Reshaping a minibinder against a ParB/Spo0J HTH domain-containing protein

The binder covers a mostly helical surface on its target, a ParB/Spo0J HTH domain-containing protein from Lachnospiraceae. A tryptophan, a methionine and a proline offer nonpolar footholds there, among many acidic side chains and a few basic ones.

Target sequence: MVLAYNIQREDIRPSEKAWAYRMKMEALSHQGVKGEAYTAELVGETAGDCARTVQRYIRLTYLNPELLDYADQGKVSLSVAERLSFLSEEAQGWVLQNLNGNTVVLSKSRAETLKEESERGILTEERVRDILNQDVKRISITISAKKIKDYFPQDYTKDQMEEVIFKLLDSWREEMYQDA

Starting binder, 67 residues in three helices: MSLEELFEKVGGGDYPLLRELMKEYREARREYARTKDPEDRRKMEIVLKQYREAMAKAMKERLKRQQ

Predicted structure:
């Protein structure tokens, strides 16, 4: 009951919930309860979490403290943090170095790629950097020139159309942010 | 208000040890990242273990006090 109260609090941090679940799992196992999945179901019952959710939180106890702090701040999701927990301590450090750059968005897809390459033994510092930065550098938008030309006089050059388009985008962006 | 303030400090709850260990871990990890020296890696891993043990102990004590 008391454990359930602590875990169910809306302001309890993922790190605290993870370690509380881990400690409860260990206590039940020490009392003779068998079966990891069954034990996790028991741990989660009073907190309203299913066994899978309990096990996901427990994985977070394998994160280095700095990445766990990111999860506490909501900077990475539980799903991403779980995937990172399977990386070696060294690889987790590589991920952290790239996250501190503040230009990296760590998607679930990128976290899954990191985990898969780690399991295959091919994850290197350079690969971590590439995975976390490559999509940002390669984002492109392709717009049909035929459709765009219909909006402009026929004597407009590509450069003139681009100038107008970006001016319009700037105006649109400013309007979007004025309601913030 | 006191419970929320207590929980902020309870992440620590007077968990100054956890705060100090986090600072030490952060410094050790940065040093290892800079030097790549196996001895610095060992130092980092020792602090990491200390942090995890302190967190586990804190959560066990919290669970006991609330039973």
């Amino acid at each position: 009951m008391v454990l359930a109260y602590n875990i169910q609090r809306e302001d309890i941090r993922p790190s605290e919930k993870a370690w509380a679940y881990r400690m409860k799992m260990e206590a039940l196992s020490h009392q003779g309860v068998k079966g990891e999945a069954y034990t996790a179901e028991l741990v989660g019952e009073t907190a309203g979490d299913c066994a899978r959710t309990v096990q996901r939180y427990i994985r977070l106890t394998y994160l280095n403290p700095e990445l766990l702090d990111y999860a506490d701040q909501g900077k990475v999701s539980l799903s991403v943090a779980e995937r990172l927990s399977f990386l070696s301590e060294e690889a987790q450090g590589w991920v952290l170095q790239n996250l501190n750059g503040n230009t990296v968005v760590l998607s679930k897809s990128r976290a899954e790629t990191l985990k898969e390459e780690s399991e295959r033994g091919i994850l290197t510092e350079e690969r971590v950097r590439d995975i976390l930065n490559q999509d940002v550098k390669r984002i492109s938008i392709t717009i049909s020139a035929k459709k765009i030309k219909d909006y402009f006089p026929q004597d407009y050059t590509k450069d003139q159309m681009e100038e107008v388009i970006f001016k319009l985008l700037d105006s649109w962006r400013e309007e979007m942010y004025q309601d913030a | 208000m006191s419970l929320e303030e207590l929980f902020e400090k309870v992440g620590g709850g007077d968990y100054p040890l956890l705060r100090e260990l986090m600072k030490e871990y952060r410094e050790a990890r940065r040093e290892y990242a800079r030097t790549k020296d196996p001895e610095d890696r060992r130092k980092m891993e020792i602090v990491l273990k200390q942090y995890r043990e302190a967190m586990a102990k804190a959560m066990k004590e919290r669970l006991k006090r609330q039973q």

Structures and binding effects alike are computed, not measured, with each verdict resting on a predicted interface. Each variant is made from, and compared with, the best design so far, called the reference. All substitutions are in the binder.

1. The first variant changes R to Y at position 29, R to H at position 41 and Q to S at position 67. Binder R29 pairs with target E66 and touches target L96, binder R41 pairs with target E90, and the terminal glutamine has no steady partner. Binding is expected to decrease relative to the starting design. The tyrosine hydrogen-bonds to target G93 and Q97, and the histidine to target E89, perhaps a poor exchange for two salt bridges.

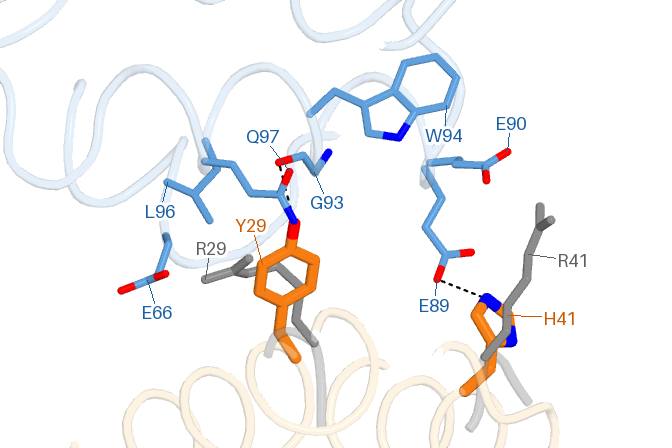
R to Y at position 29 and R to H at position 41 near target E66, E89, E90 and Q97, with old side chains gray, new ones orange and target residues blue. The close-ups each come from a single predicted structure, whose polar contacts are dashed; the text counts only contacts that most of the models share.

2. Next come Y to R at position 15, L to R at position 17 and L to Y at position 63. Of the old residues, only L63 makes steady contact, with target M23. The predicted advantage goes to the variant, which becomes the reference. The binder shifts, and its R15 lies against target R13 and pairs with target E16. The other two lack steady contacts, so this salt bridge may explain the gain, though it is not tested alone.

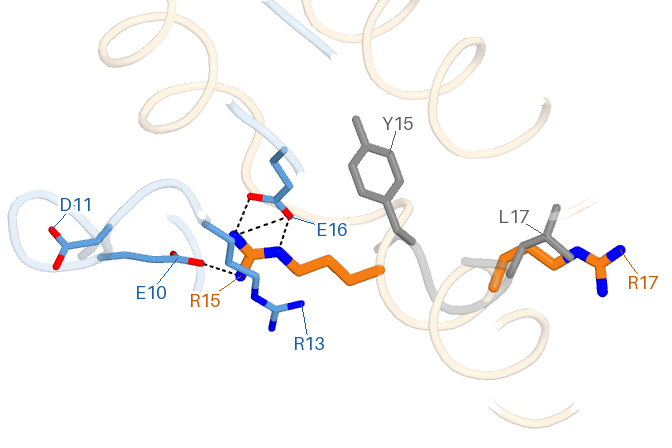
Y to R at position 15 and L to R at position 17 near target R13 and E16, with the old binder overlaid on the new pose.

3. E to K at position 8 accompanies Y to W at position 25. The glutamate has no steady partner, while the tyrosine covers target N64, P65 and E66, hydrogen-bonding to the first. The computed result is a gain, and both substitutions are kept. In a shifted pose, the tryptophan covers the same residues and reaches target L96. Its broader ring plausibly repays the lost hydrogen bond.

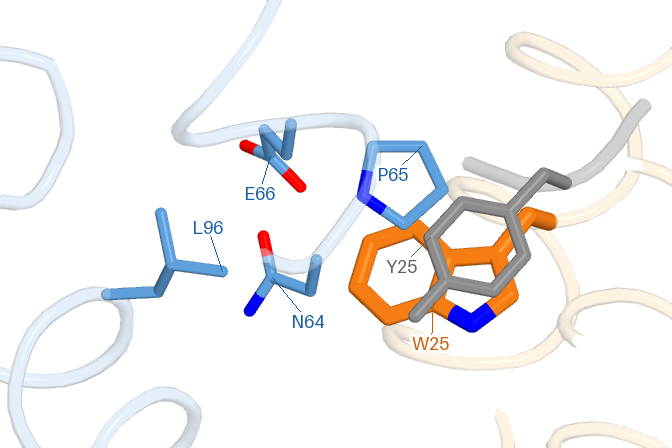
Y to W at position 25, with target N64, P65, E66 and L96.

4. This variant changes G to I at position 11, which grazes target E10, and A to G at position 56, which rests on target W19 and M23. Predicted affinity stands far below that of the reference. No reliable pose emerges, but glycine may both remove packing and weaken the third helix.

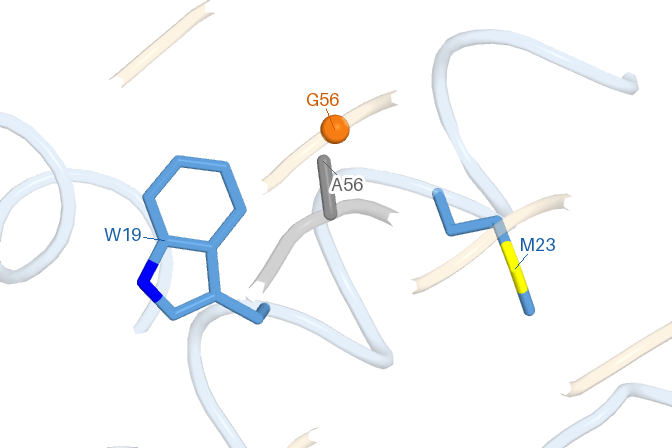
A to G at position 56, with target W19 and M23.

5. L to R at position 48 comes with R to K at position 62. The leucine touches target P65, and the arginine pairs with target E16. The bottom line is much poorer predicted binding. The binder cannot be placed with confidence, so a penalty for putting charge against the proline is only a guess.

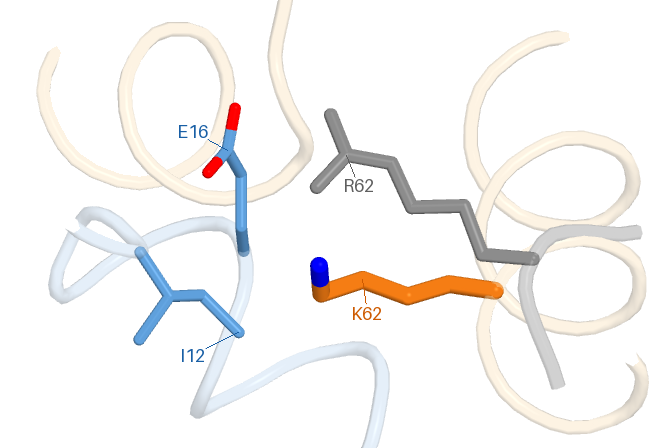
R to K at position 62 near target I12 and E16, overlaid on the reference pose.

6. E to G at position 4, which has no steady contact, joins R to Y at position 52. The arginine lies on target W19, hydrogen-bonds to the target backbone at Y62 and L63, and pairs with target E89. Binding is expected to fall sharply. Tyrosine keeps the contacts with target W19 and L63 but loses the other two, suggesting that arginine's charge and multiple hydrogen-bond donors matter.

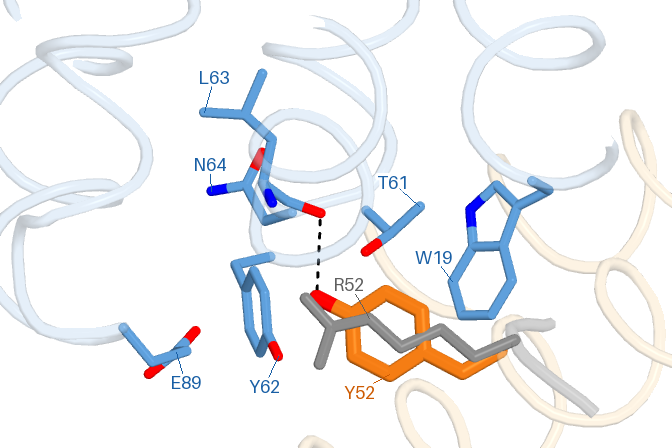
R to Y at position 52, with target W19, Y62, L63 and E89.

7. The substitutions are M to F at position 22, R to K at position 29 and L to I at position 48. The methionine and leucine touch target P65, and the arginine meets target E66 and L96. The prediction strongly favors the reference. Although each change preserves chemical class, no dependable pose results, leaving no contacts to explain the loss.

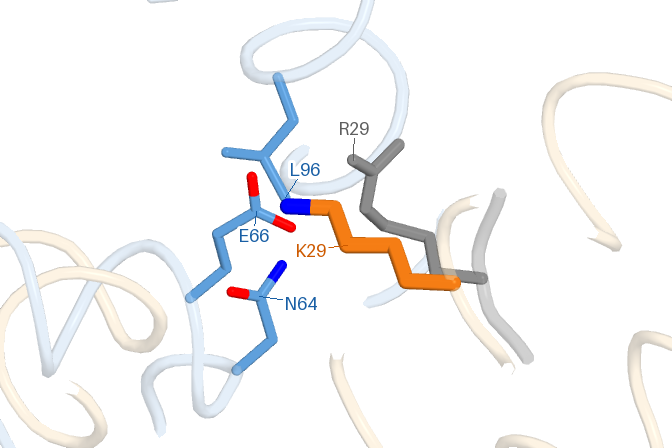
R to K at position 29 near target E66 and L96, overlaid on the reference pose.

8. Here the changes are E to N at position 4, R to K at position 62 and Y to W at position 63. The glutamate is unengaged, the arginine pairs with target E16, and the tyrosine now touches target K24. The modelled result is a loss. Asparagine bonds to the target backbone at I12 and tryptophan adds target A27, but the shorter lysine scarcely reaches target E16, which may outweigh both additions.

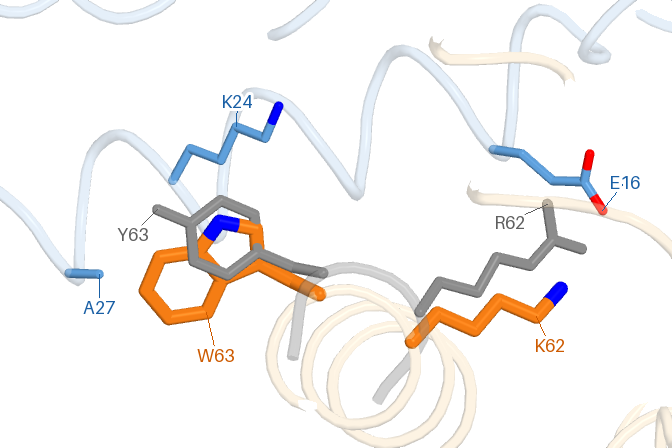
Y to W at position 63 and R to K at position 62, with target E16, K24 and A27.

9. R to N at position 19 replaces a positive charge near target R13, and R to Y at position 62 replaces a partner of target E16. Computed affinity stands far below the reference's. The pose is uncertain, though losing the salt bridge would fit the earlier results at position 62.

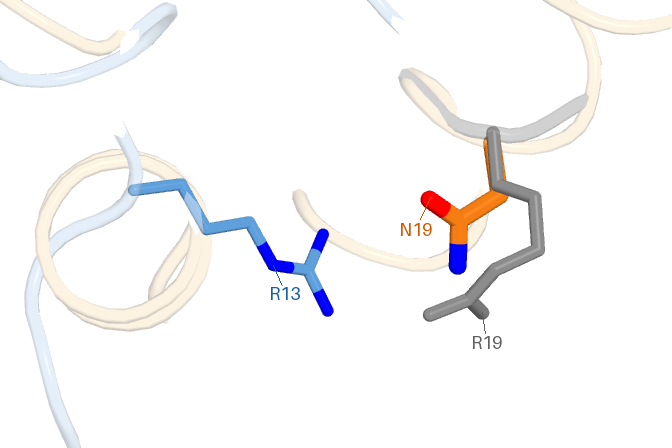
R to N at position 19 near target R13, overlaid on the reference pose.

10. R to G at position 26 and R to E at position 29 alter residues paired with target D69 and E66, respectively. The verdict is much weaker predicted binding. No trustworthy pose is found, but removing two positive charges and adding a negative one probably suits this acidic patch poorly.

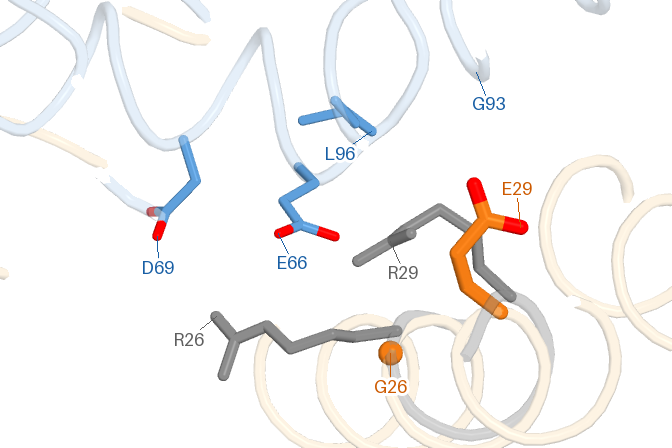
R to G at position 26 and R to E at position 29 near target E66 and D69, overlaid on the reference pose.

11. R to D at position 15 is combined with A to W at position 56. The arginine pairs with target E10 and E16, and the alanine sits against target W19 and M23. Binding is expected to drop steeply. Aspartate finds no steady partner, while tryptophan extends to target R22 and E26 as the binder moves. Charge repulsion and crowding could both contribute.

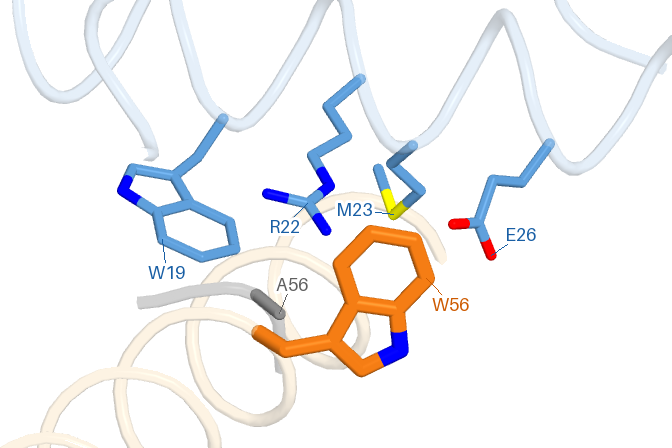
A to W at position 56, with target W19, R22, M23 and E26.

12. M to R at position 22 comes with K to E at position 23. The methionine touches target P65, and the lysine has no steady contact. The variant holds the predicted advantage and becomes the reference. Binder R22 still touches the proline and adds a salt bridge to target D69, while binder E23 stays unengaged. Arginine's long stem and charged tip probably suit this boundary between nonpolar and acidic surface, although the two substitutions are not separated.

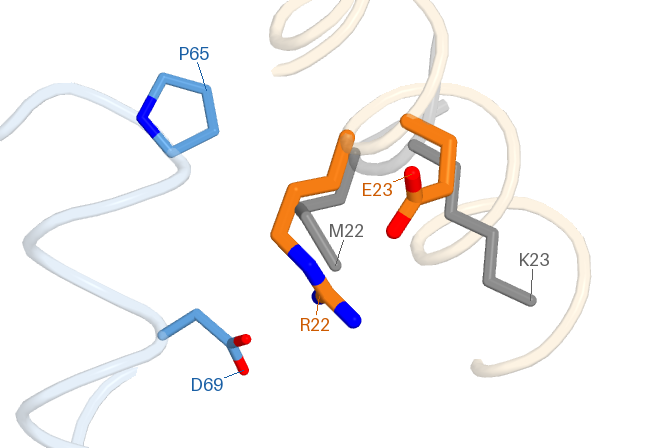
M to R at position 22 and K to E at position 23, with target P65 and D69.

13. K to G at position 9, which lacks a steady partner, accompanies R to L at position 29, which meets target E66 and L96. The computed result is a large loss. The glycine backbone bonds to target E16, but leucine only brushes target G93 and L96. The pose shifts, and losing salt bridges from binder positions 15 and 29 may be the cost.

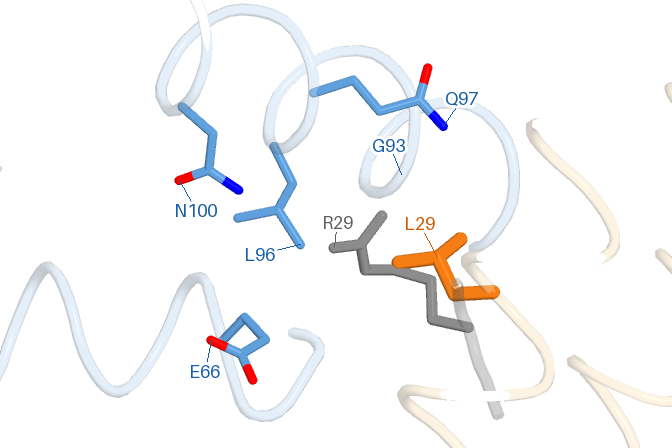
R to L at position 29, with target E66, G93 and L96.

14. F to M at position 7 and A to M at position 33 replace a contact with target I7 and a glancing one with target Q97. Predicted affinity stands about level with the reference, which is retained. Binder M7 disengages while M33 settles against target Q97, possibly an even trade. Binder R29 also swaps its salt bridge for a hydrogen bond to the target backbone at G93.

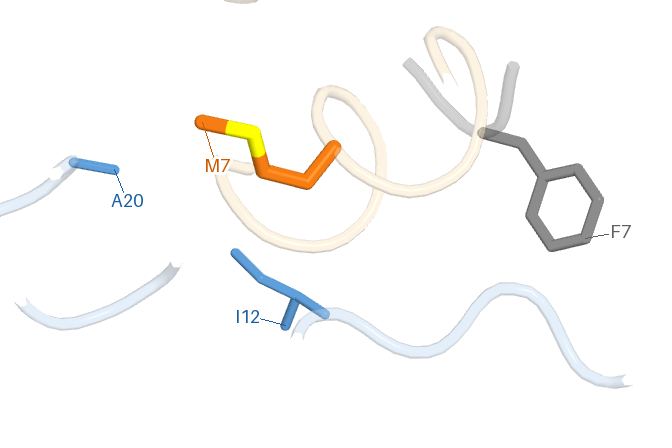
F to M at position 7 near target I12 and A20, with the old binder overlaid on the new pose.

15. This variant has K to G at position 9, A to M at position 33 and M to Q at position 55. The lysine is unengaged, the alanine grazes target Q97, and binder M55 covers target S15 and W19. The bottom line is far poorer predicted binding. Of the new residues, only glutamine makes firm contact, with target W19, and the shifted binder loses salt bridges to target E66 and D69. A polar amide may suit the tryptophan less well than methionine does.

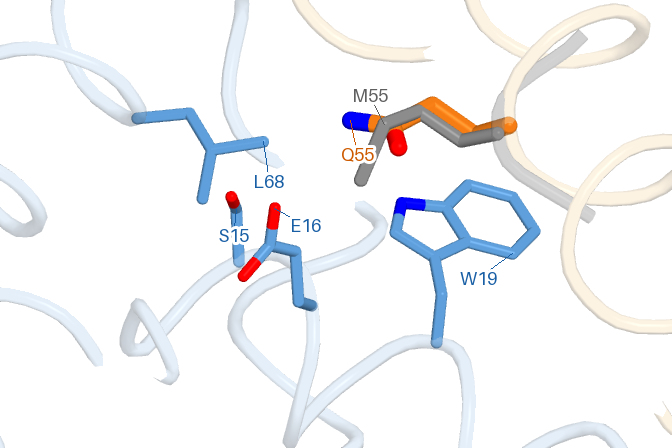
M to Q at position 55, with target S15 and W19.

16. R to L at position 29 joins R to K at position 41 and M to Q at position 55. The first arginine meets target E66 and L96, the second grazes target E90, and the methionine covers target S15 and W19. Binding is expected to decrease greatly. In a shifted pose, leucine touches target G93 and Q97, lysine pairs with target E90, and glutamine hardly reaches target W19. The new salt bridge apparently cannot offset the lost one and the thinner nonpolar packing.

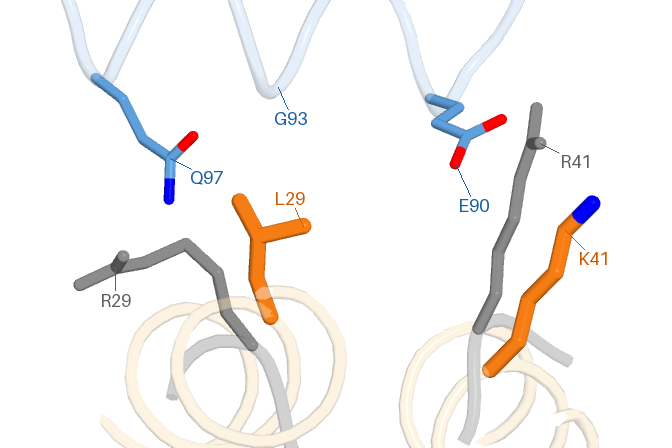
R to L at position 29 and R to K at position 41 near target E90, G93 and Q97, with the old binder overlaid on the new pose.

17. R to K at position 22 and R to I at position 29 change partners of target D69 and E66, respectively. The reference has a wide predicted advantage. As the binder moves, lysine keeps the salt bridge but leaves target P65, and isoleucine only skims target L96. Both positions may benefit from arginine's reach.

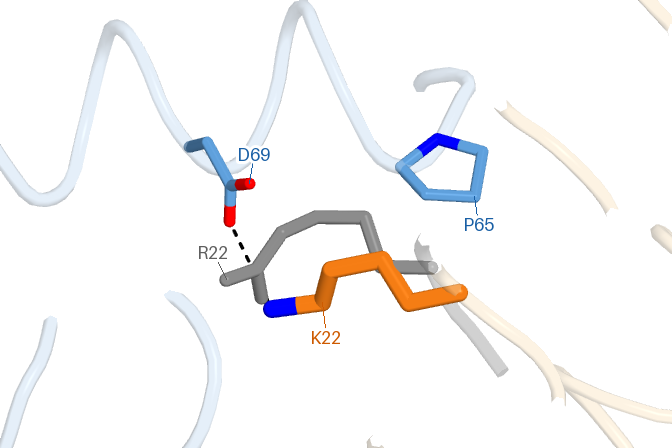
R to K at position 22, with target P65 and D69.

18. R to K at position 52 accompanies A to F at position 56. The arginine engages target W19, Y62, L63 and E89, and the alanine target W19 and M23. The modelled result is a heavy loss. Lysine still bonds to the target backbone but misses target E89, while phenylalanine spreads to target R22 and E26. The pose shifts, and the missing salt bridge or the added bulk could be responsible.

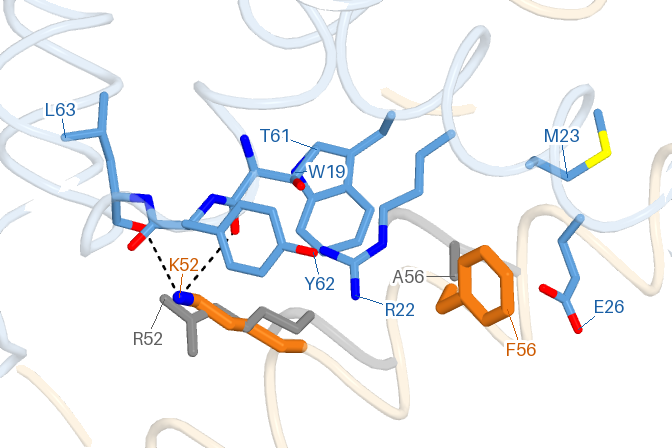
R to K at position 52 and A to F at position 56, with target W19, M23, Y62 and L63.

The best design is variant 12, which also carries the substitutions of variants 2 and 3 and is predicted to bind far better than the start.

Final sequence: MSLEELFKKVGGGDRPRLRELREEWREARREYARTKDPEDRRKMEIVLKQYREAMAKAMKERYKRQQ

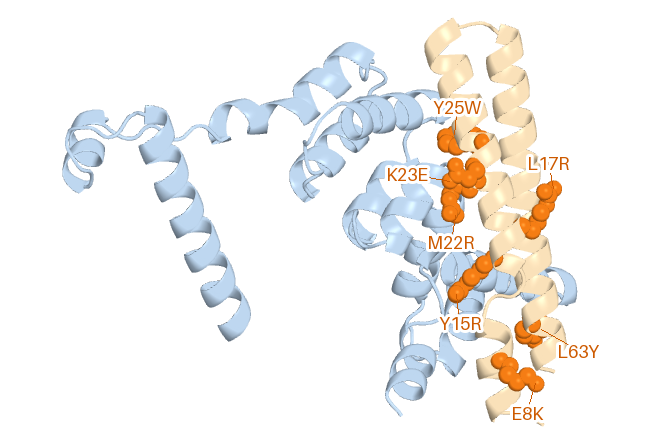
The final complex, with the target pale blue, the binder pale orange and side chains that differ from the start as orange spheres.

The predictions favor a nonpolar center bordered by arginines, though no substitution is tested alone. Binder W25, L48 and Y51 supply aromatic and aliphatic cover for target P65. Around target W19, the preferred arrangement is methionine at binder positions 55 and 59 with a small alanine at 56. Arginines at binder positions 15 and 62 pair with target E16, those at 22, 26 and 29 serve target E66 and D69, and the one at 52 links the target's backbone and its E89.

The predictions disfavor variants that replace these arginines, even with lysine, or that put glutamine at position 55, or glycine or a large ring at 56. They favor side chains long enough to lie along the target's surface while delivering a positive charge to its acidic residues.